Engineer: The target is the DNA repair protein RadC from Bacteroidota, possibly just one domain of it: MEPSKILPLNKKVPVIGLTYHSKVPVDQQPSVNKSVDAYNLFIENWNMDTIELQEEFSILLLSTSKRAHGIFRVSKGGLNATIIDPKLIFTAALKTRAHAIIIAHNHPSLNLTPSQADINITRKLIQAGEILDIKVLDHLIITPFSYYSFSEEGII

The starting minibinder is: DFADFLQGKAREMNPEGAELLDQFIAYARDNDDYSESSIDSFFSRAASSVSSSSSGRRRRRRYRSARKQFLYLLRRYERRRRRR

This is the structural model for those sequences.
Amino acid sequence: MEPSKILPLNKKVPVIGLTYHSKVPVDQQPSVNKSVDAYNLFIENWNMDTIELQEEFSILLLSTSKRAHGIFRVSKGGLNATIIDPKLIFTAALKTRAHAIIIAHNHPSLNLTPSQADINITRKLIQAGEILDIKVLDHLIITPFSYYSFSEEGII
Amino acid sequence: DFADFLQGKAREMNPEGAELLDQFIAYARDNDDYSESSIDSFFSRAASSVSSSSSGRRRRRRYRSARKQFLYLLRRYERRRRRR
Repeated sequence: MEPSKILPLNKKVPVIGLTYHSKVPVDQQPSVNKSVDAYNLFIENWNMDTIELQEEFSILLLSTSKRAHGIFRVSKGGLNATIIDPKLIFTAALKTRAHAIIIAHNHPSLNLTPSQADINITRKLIQAGEILDIKVLDHLIITPFSYYSFSEEGII
Repeated sequence: DFADFLQGKAREMNPEGAELLDQFIAYARDNDDYSESSIDSFFSRAASSVSSSSSGRRRRRRYRSARKQFLYLLRRYERRRRRR
């Protein structure tokens, strides 16, 4: 008799584990000392085919020494901050042991002016980061040509 | 032409990008070549002269981002031209 195809009657709750493995040696991770350093890293990794079509959000994950050890693409196709989930952002930051983050998004219109929604989500992320000891150092609005830095402009 | 298009876009670029764009225009003019291969050759040549120091690594990253910006501009120009 073949063993029954029934599901195990004593199935237990799955145990969730977290792992992280950096593939880049620390001394080869880029230093980020100025907003333009972050901008160049974002542009190097941005999808330029869609930068005029849809709003995308990404974060740059930073160590205590301000070295970038990752970029995480948080969303694609979102049109406003209400689709940005702080839980996803800080899950990535905590999983990778980031000390700080820099967030960036593009405006398909190529306008650099932050919206009120951009300001609101940035402040929400800063508050969450203060609780988690993960600093939000800056928010960049980027275009293929230039950027607007919340930090440089004194908004944060 | 493409050089005029690039010069128009330089006014929107950050200072580092605008400086590199002017250098590329001079390079492309000397070689009579404004193609994607010319962009690649320009940045390959620029990258080969950069040291392995920390400032050199920062400059190489800048060249990679600028290369993507210039390719974006070329593809946008070619798309606009074909629609006319």

Analyst: All structures and binding outcomes here are computed by a model, not measured.

Engineer: What do Glu12His and Lys68Gln, in the binder's first and fourth helices, do together?

Analyst: The mutant is predicted to bind more weakly, with no reliable placement. Glu12 lay against target Phe145, and Lys68 hydrogen-bonded to the target backbone at Ile43, Glu44 and Trp46. Either change could be responsible.

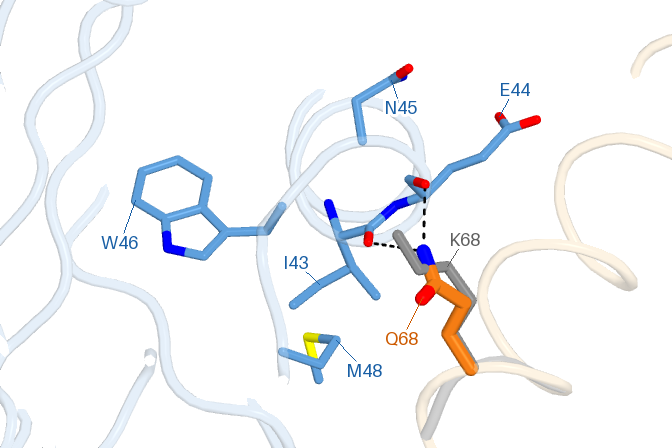
Lys68Gln near target Ile43, Glu44 and Trp46, with the old side chain gray, the new one orange and target residues blue. Dashes in these pictures mark polar contacts in a single prediction; the text follows the consensus of the predictions, so the two can differ.

Engineer: And Gln69Trp, in helix 4?

Analyst: It is inferior to the start by the score. Gln69 hydrogen-bonds to target Tyr39 and the Pro144 backbone. A bulky indole probably cannot reproduce that, and the model finds no convincing pose.

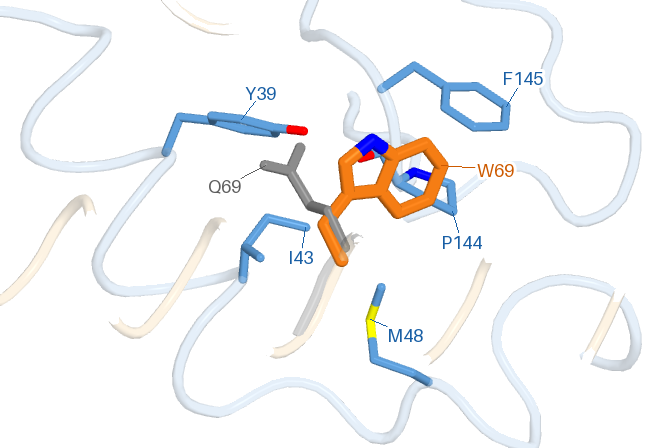
Gln69Trp, overlaid on the earlier pose, near target Tyr39 and Pro144.

Engineer: What about Gln69Glu, which keeps the shape?

Analyst: Binding is predicted to diminish, and the pose is uncertain. Glutamate cannot donate a hydrogen bond to a backbone carbonyl, which suggests that the amide matters.

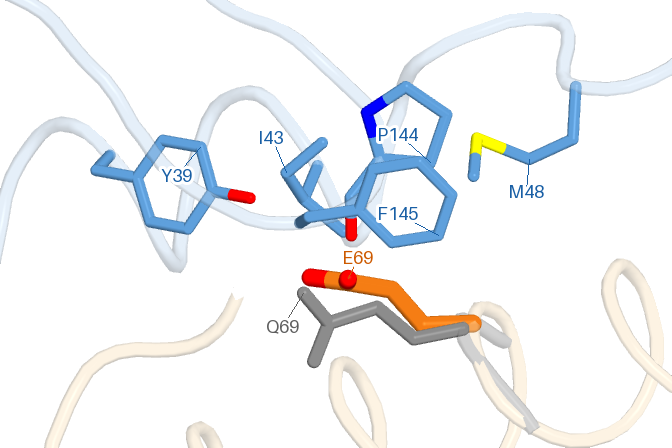
Gln69Glu, overlaid on the earlier pose, near target Tyr39 and Pro144.

Engineer: How does Ser65Ala fare, a turn earlier?

Analyst: It is predicted to bind far more tightly and becomes the running best. Alanine gives up serine's hydrogen bond to target Asn40 but still rests on Asn40 and Ile43, while binder Lys68 gains contact with Ile43. A small, nonpolar, helix-favoring residue seems to suit this spot.

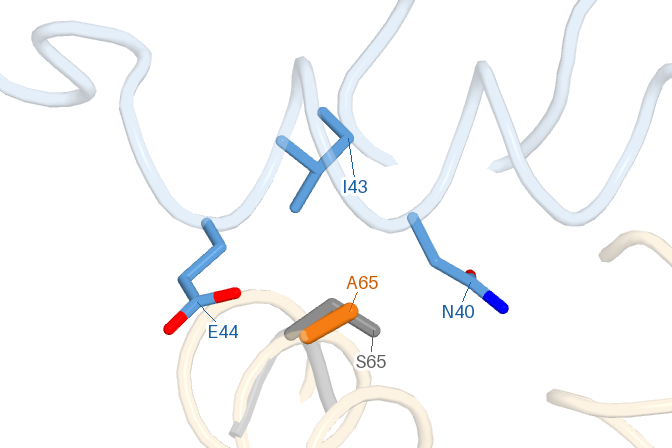
Ser65Ala beside target Asn40 and Ile43.

Engineer: Next, Glu12Leu?

Analyst: This is expected to be a stronger binder, so it is carried forward. Glu12 only grazed target Phe145 and Ser146 in the running best, whereas leucine packs against Phe145. That hydrophobic pairing apparently outweighs a lost hydrogen bond from binder Arg57 to the target's Asp27 backbone.

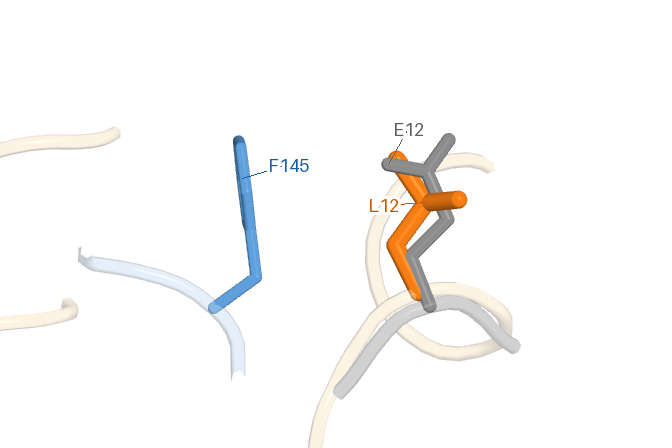
Glu12Leu beside target Phe145.

Engineer: What does Lys68Thr do?

Analyst: Predicted binding is about unchanged, and lysine stays. Threonine trades the three backbone hydrogen bonds for contact with target Met48, and binder Ala65 loses touch with Ile43. Those bonds look replaceable.

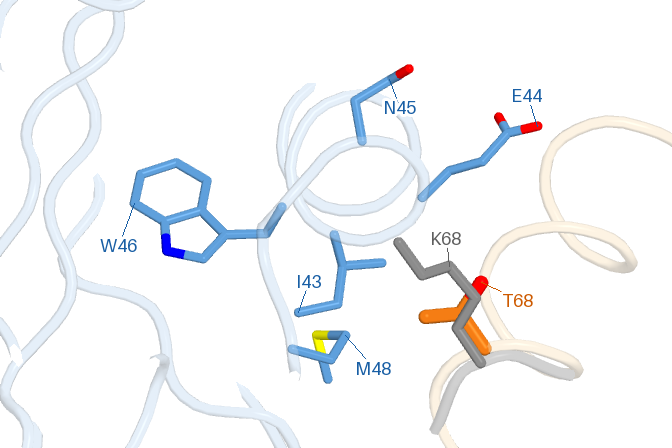
Lys68Thr near target Ile43, Glu44, Trp46 and Met48.

Engineer: And Glu16Asp, in helix 2?

Analyst: The mutant is far less likely to bind, by the model. Glu16 lies on target Val36 and hydrogen-bonds to Asn40, but aspartate holds no lasting contact. Binder Asn14 also leaves target Ser146. With the charge unchanged, the shorter reach is the likely problem.

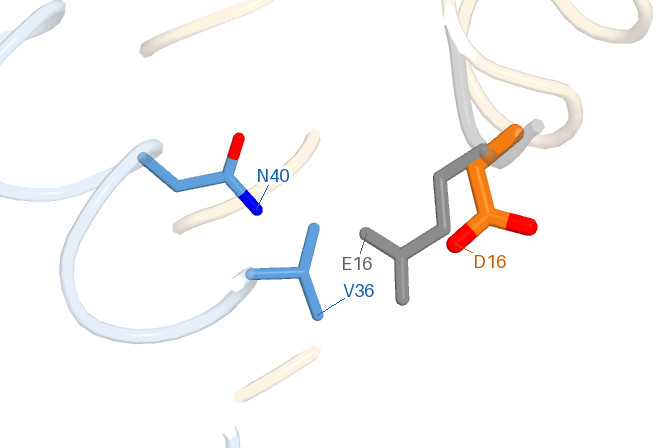
Glu16Asp near target Val36 and Asn40.

Engineer: What about Ser54Glu with Arg62Gln, both in helix 4?

Analyst: The pair is predicted to boost binding and joins the running best. Ser54 had no stable partner, while glutamate hydrogen-bonds to target Ser31 and forms a salt bridge with Arg67. Position 62 merely brushes target Asn40 either way. The new polar contacts are a plausible cause, though neither substitution is tested alone.

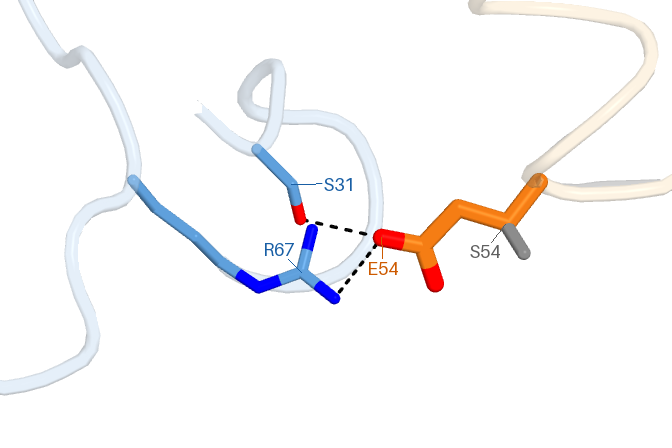
Ser54Glu with target Ser31 and Arg67.

Engineer: How does Arg58His compare, one turn along from Glu54?

Analyst: It is expected to be a weaker binder. Arg58 forms a salt bridge with target Asp37, despite the like charge of target Lys34 nearby. Histidine, shorter and mostly neutral, hardly reaches Asp37.

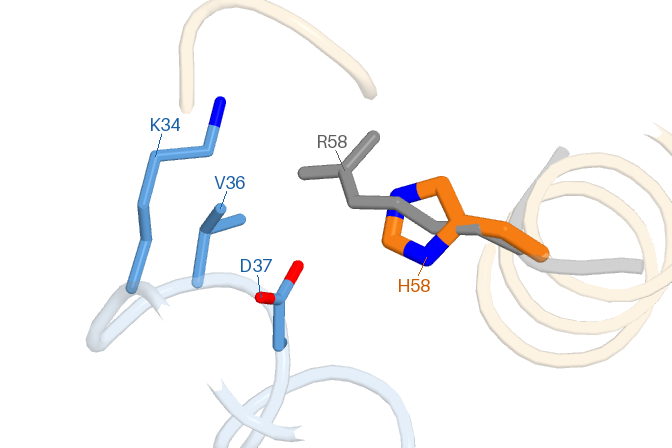
Arg58His near target Lys34 and Asp37.

Engineer: Suppose Leu12Gln, Arg58Leu, Tyr72Ile and Arg76Met come together?

Analyst: Predicted binding is much weaker, with no dependable pose. Arg76 was marginal, but the mutant also removes Leu12's packing, Arg58's salt bridge and the Tyr72 ring, which sits against target Met48, Glu52, Pro144 and Phe145. The blame cannot be divided.

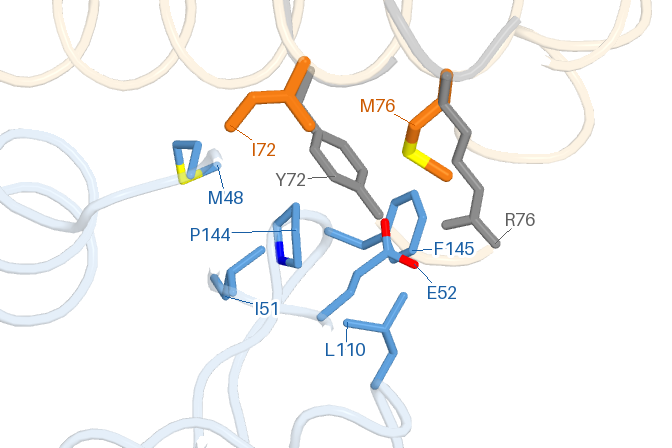
Tyr72Ile and Arg76Met, overlaid on the earlier pose, near target Met48, Glu52, Leu110 and Phe145.

Engineer: And Arg58Gly alone?

Analyst: It is inferior by the score. Glycine makes no persistent target contact and may loosen the helix. As with histidine, the bridge to target Asp37 is gone.

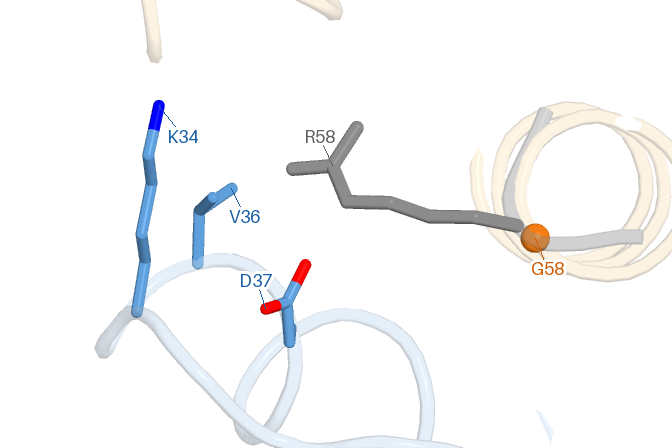
Arg58Gly near target Lys34 and Asp37.

Engineer: What do Gln62Met and Gln69Met do?

Analyst: They are predicted to diminish binding. Position 62 still only skims target Asn40. Met69 packs against target Pro144 and Phe145, but loses glutamine's hydrogen bonds to their backbone and to Tyr39. Binder Lys9 and Met13 also leave Phe145, although a few contacts form elsewhere. This fits a preference for the amide at 69, without isolating it.

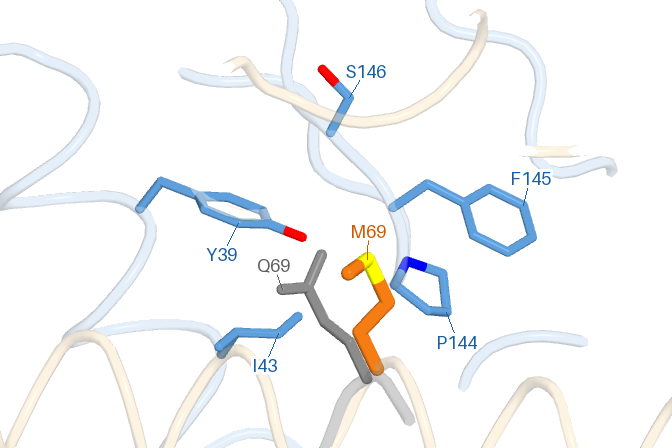
Gln69Met near target Tyr39, Pro144 and Phe145.

Engineer: How about Leu12Ala, Glu16Pro, Glu54Gln and Ala65Ser?

Analyst: That mutant is much less likely to bind, by the model, which cannot place it with confidence. It shrinks a partner of target Phe145, replaces the side chain on Val36, neutralizes the partner of Arg67 and restores the serine beside Asn40. Any of these could contribute.

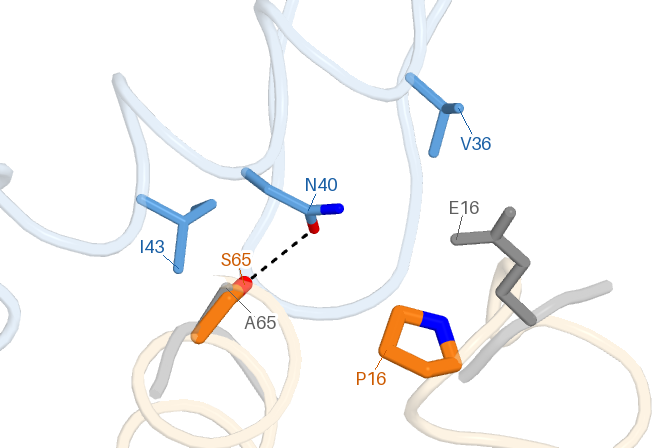
Ala65Ser and Glu16Pro near target Val36, Asn40 and Ile43.

Engineer: And Leu12Phe with Arg64Ala, in helices 1 and 4?

Analyst: Weaker binding is predicted. Phenylalanine only grazes target Phe145 and Ser146, so a larger hydrophobe does not ensure closer packing. Ala64 still touches target Glu44 but cannot keep arginine's salt bridge to it. Both losses may count.

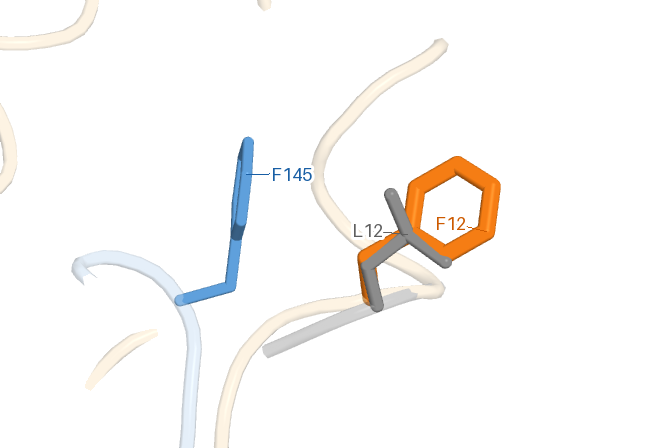
Leu12Phe beside target Phe145.

Engineer: What happens with Arg58Trp and Arg61Val?

Analyst: The mutant is inferior by the score. Trp58 spreads over target Pro30, Ser31, Val32, Asp37 and Leu41 and hydrogen-bonds to the Ser31 backbone. Position 61 shifts from target Pro30 to Asn40 and Leu41. The added surface apparently fails to make up for what is lost, including the Asp37 salt bridge.

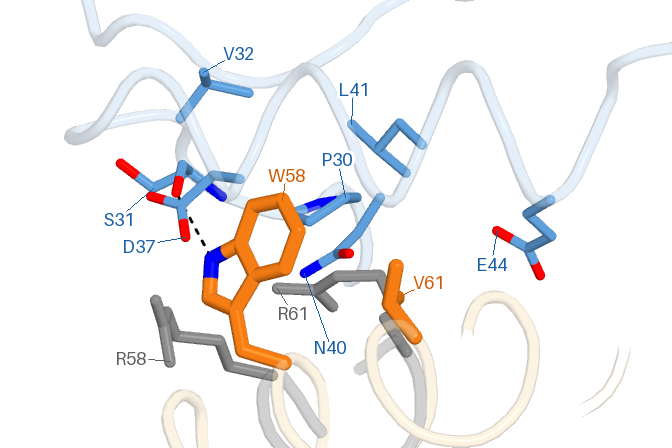
Arg58Trp and Arg61Val near target Pro30, Ser31, Asp37, Asn40 and Leu41.

Engineer: What of Arg11Gly, Gly17Leu, Glu19Ala and Arg45Glu, across the first three helices?

Analyst: Together they are predicted to bind more tightly, giving a new running best. None of these positions had a steady target contact, and only Leu17 gains one, on Phe145. Binder Asn14 adds a hydrogen bond to the Phe145 backbone, while Gln69 loses its own and gains packing on target Ile43. Covering Phe145 may explain the gain, but the other substitutions could act through the fold or overall charge.

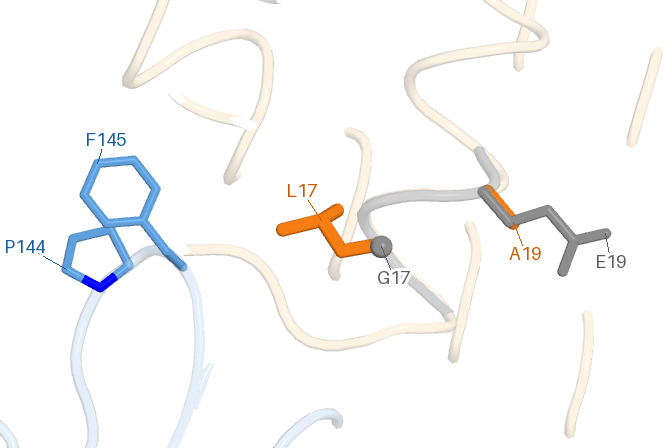
Gly17Leu and Glu19Ala, with target Pro144 and Phe145.

Engineer: And Tyr72Leu by itself, in helix 4?

Analyst: It is expected to be a far weaker binder, and no trustworthy pose emerges. Tyrosine packs among target Met48, Glu52, Pro144 and Phe145 and hydrogen-bonds to Glu52. Leucine has neither ring nor hydroxyl, so hydrophobicity alone seems insufficient.

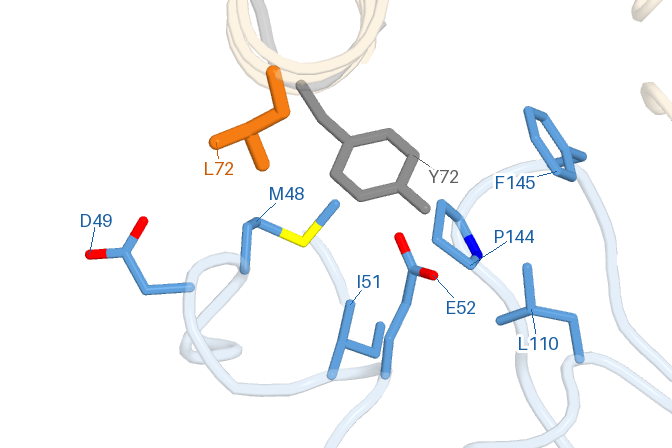
Tyr72Leu, overlaid on the earlier pose, near target Met48, Glu52, Pro144 and Phe145.

Engineer: What does Phe5Tyr do, in helix 1?

Analyst: The score is essentially level, and the substitution is not kept. Neither residue holds a target contact. Binder Tyr72 loses its packing on target Phe145, at no evident cost.

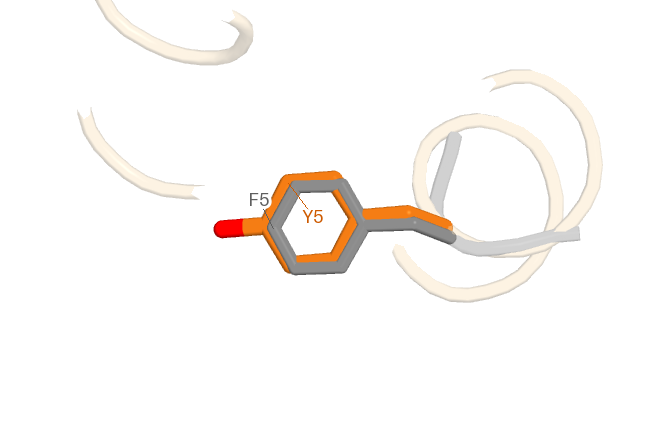
Phe5Tyr, with no target residue close enough to draw.

Engineer: How do Leu12Met, Glu16Gln, Arg58Lys and Tyr72Ala fare?

Analyst: They are predicted to diminish binding sharply, leaving no credible pose. The first three are fairly conservative changes facing target Phe145, Val36 and Asp37. Losing the tyrosine is a natural suspect given Tyr72Leu, but this mutant cannot single it out.

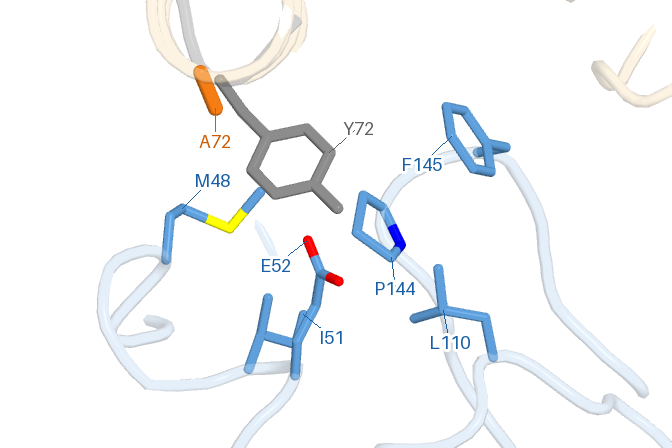
Tyr72Ala, overlaid on the earlier pose, near target Met48, Glu52, Pro144 and Phe145.

Engineer: Which design is best overall?

Analyst: The one carrying Arg11Gly, Glu12Leu, Gly17Leu, Glu19Ala, Arg45Glu, Ser54Glu, Arg62Gln and Ser65Ala. It has a confidently modelled interface and is predicted to bind far more tightly than the start: DFADFLQGKAGLMNPELAALLDQFIAYARDNDDYSESSIDSFFSEAASSVSSSESGRRRRRQYRAARKQFLYLLRRYERRRRRR

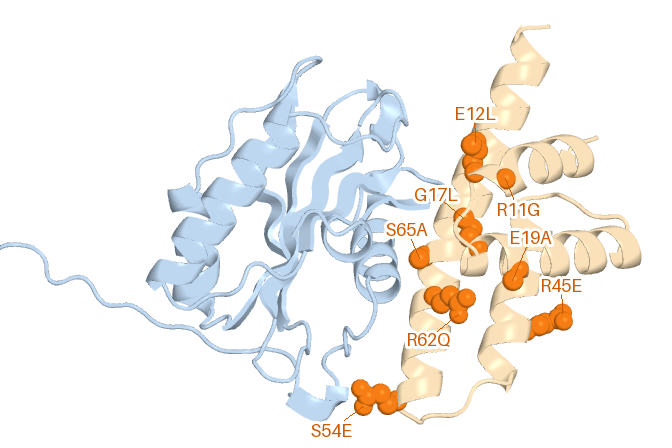
The final complex, with the target pale blue, the binder pale orange and side chains that differ from the start as orange spheres.

Engineer: So what does this target want from a binder?

Analyst: The predictions favor nonpolar cover for target Phe145, supplied by binder Leu12, Met13, Leu17 and Leu73, with Asn14 bonding to its backbone. Along helix 4, they favor a small alanine at 65 against target Asn40 and Ile43, a glutamine amide at 69 for Tyr39 and Pro144, and tyrosine at 72 between Met48, Glu52 and Pro144.

Around that core, they favor long charged side chains: binder Glu16 reaching target Val36, and Arg58 pairing with Asp37. Binder Glu54 with target Arg67, and binder Arg64 with target Glu44, also look useful, though they are changed only in combinations. Position 68 tolerates threonine, and position 5 tyrosine.

By the model, the things to avoid are shortening Glu16, restoring serine at 65, putting bulk or an acid at 69, losing the tyrosine at 72, and giving up the Asp37 salt bridge, even for more contact surface.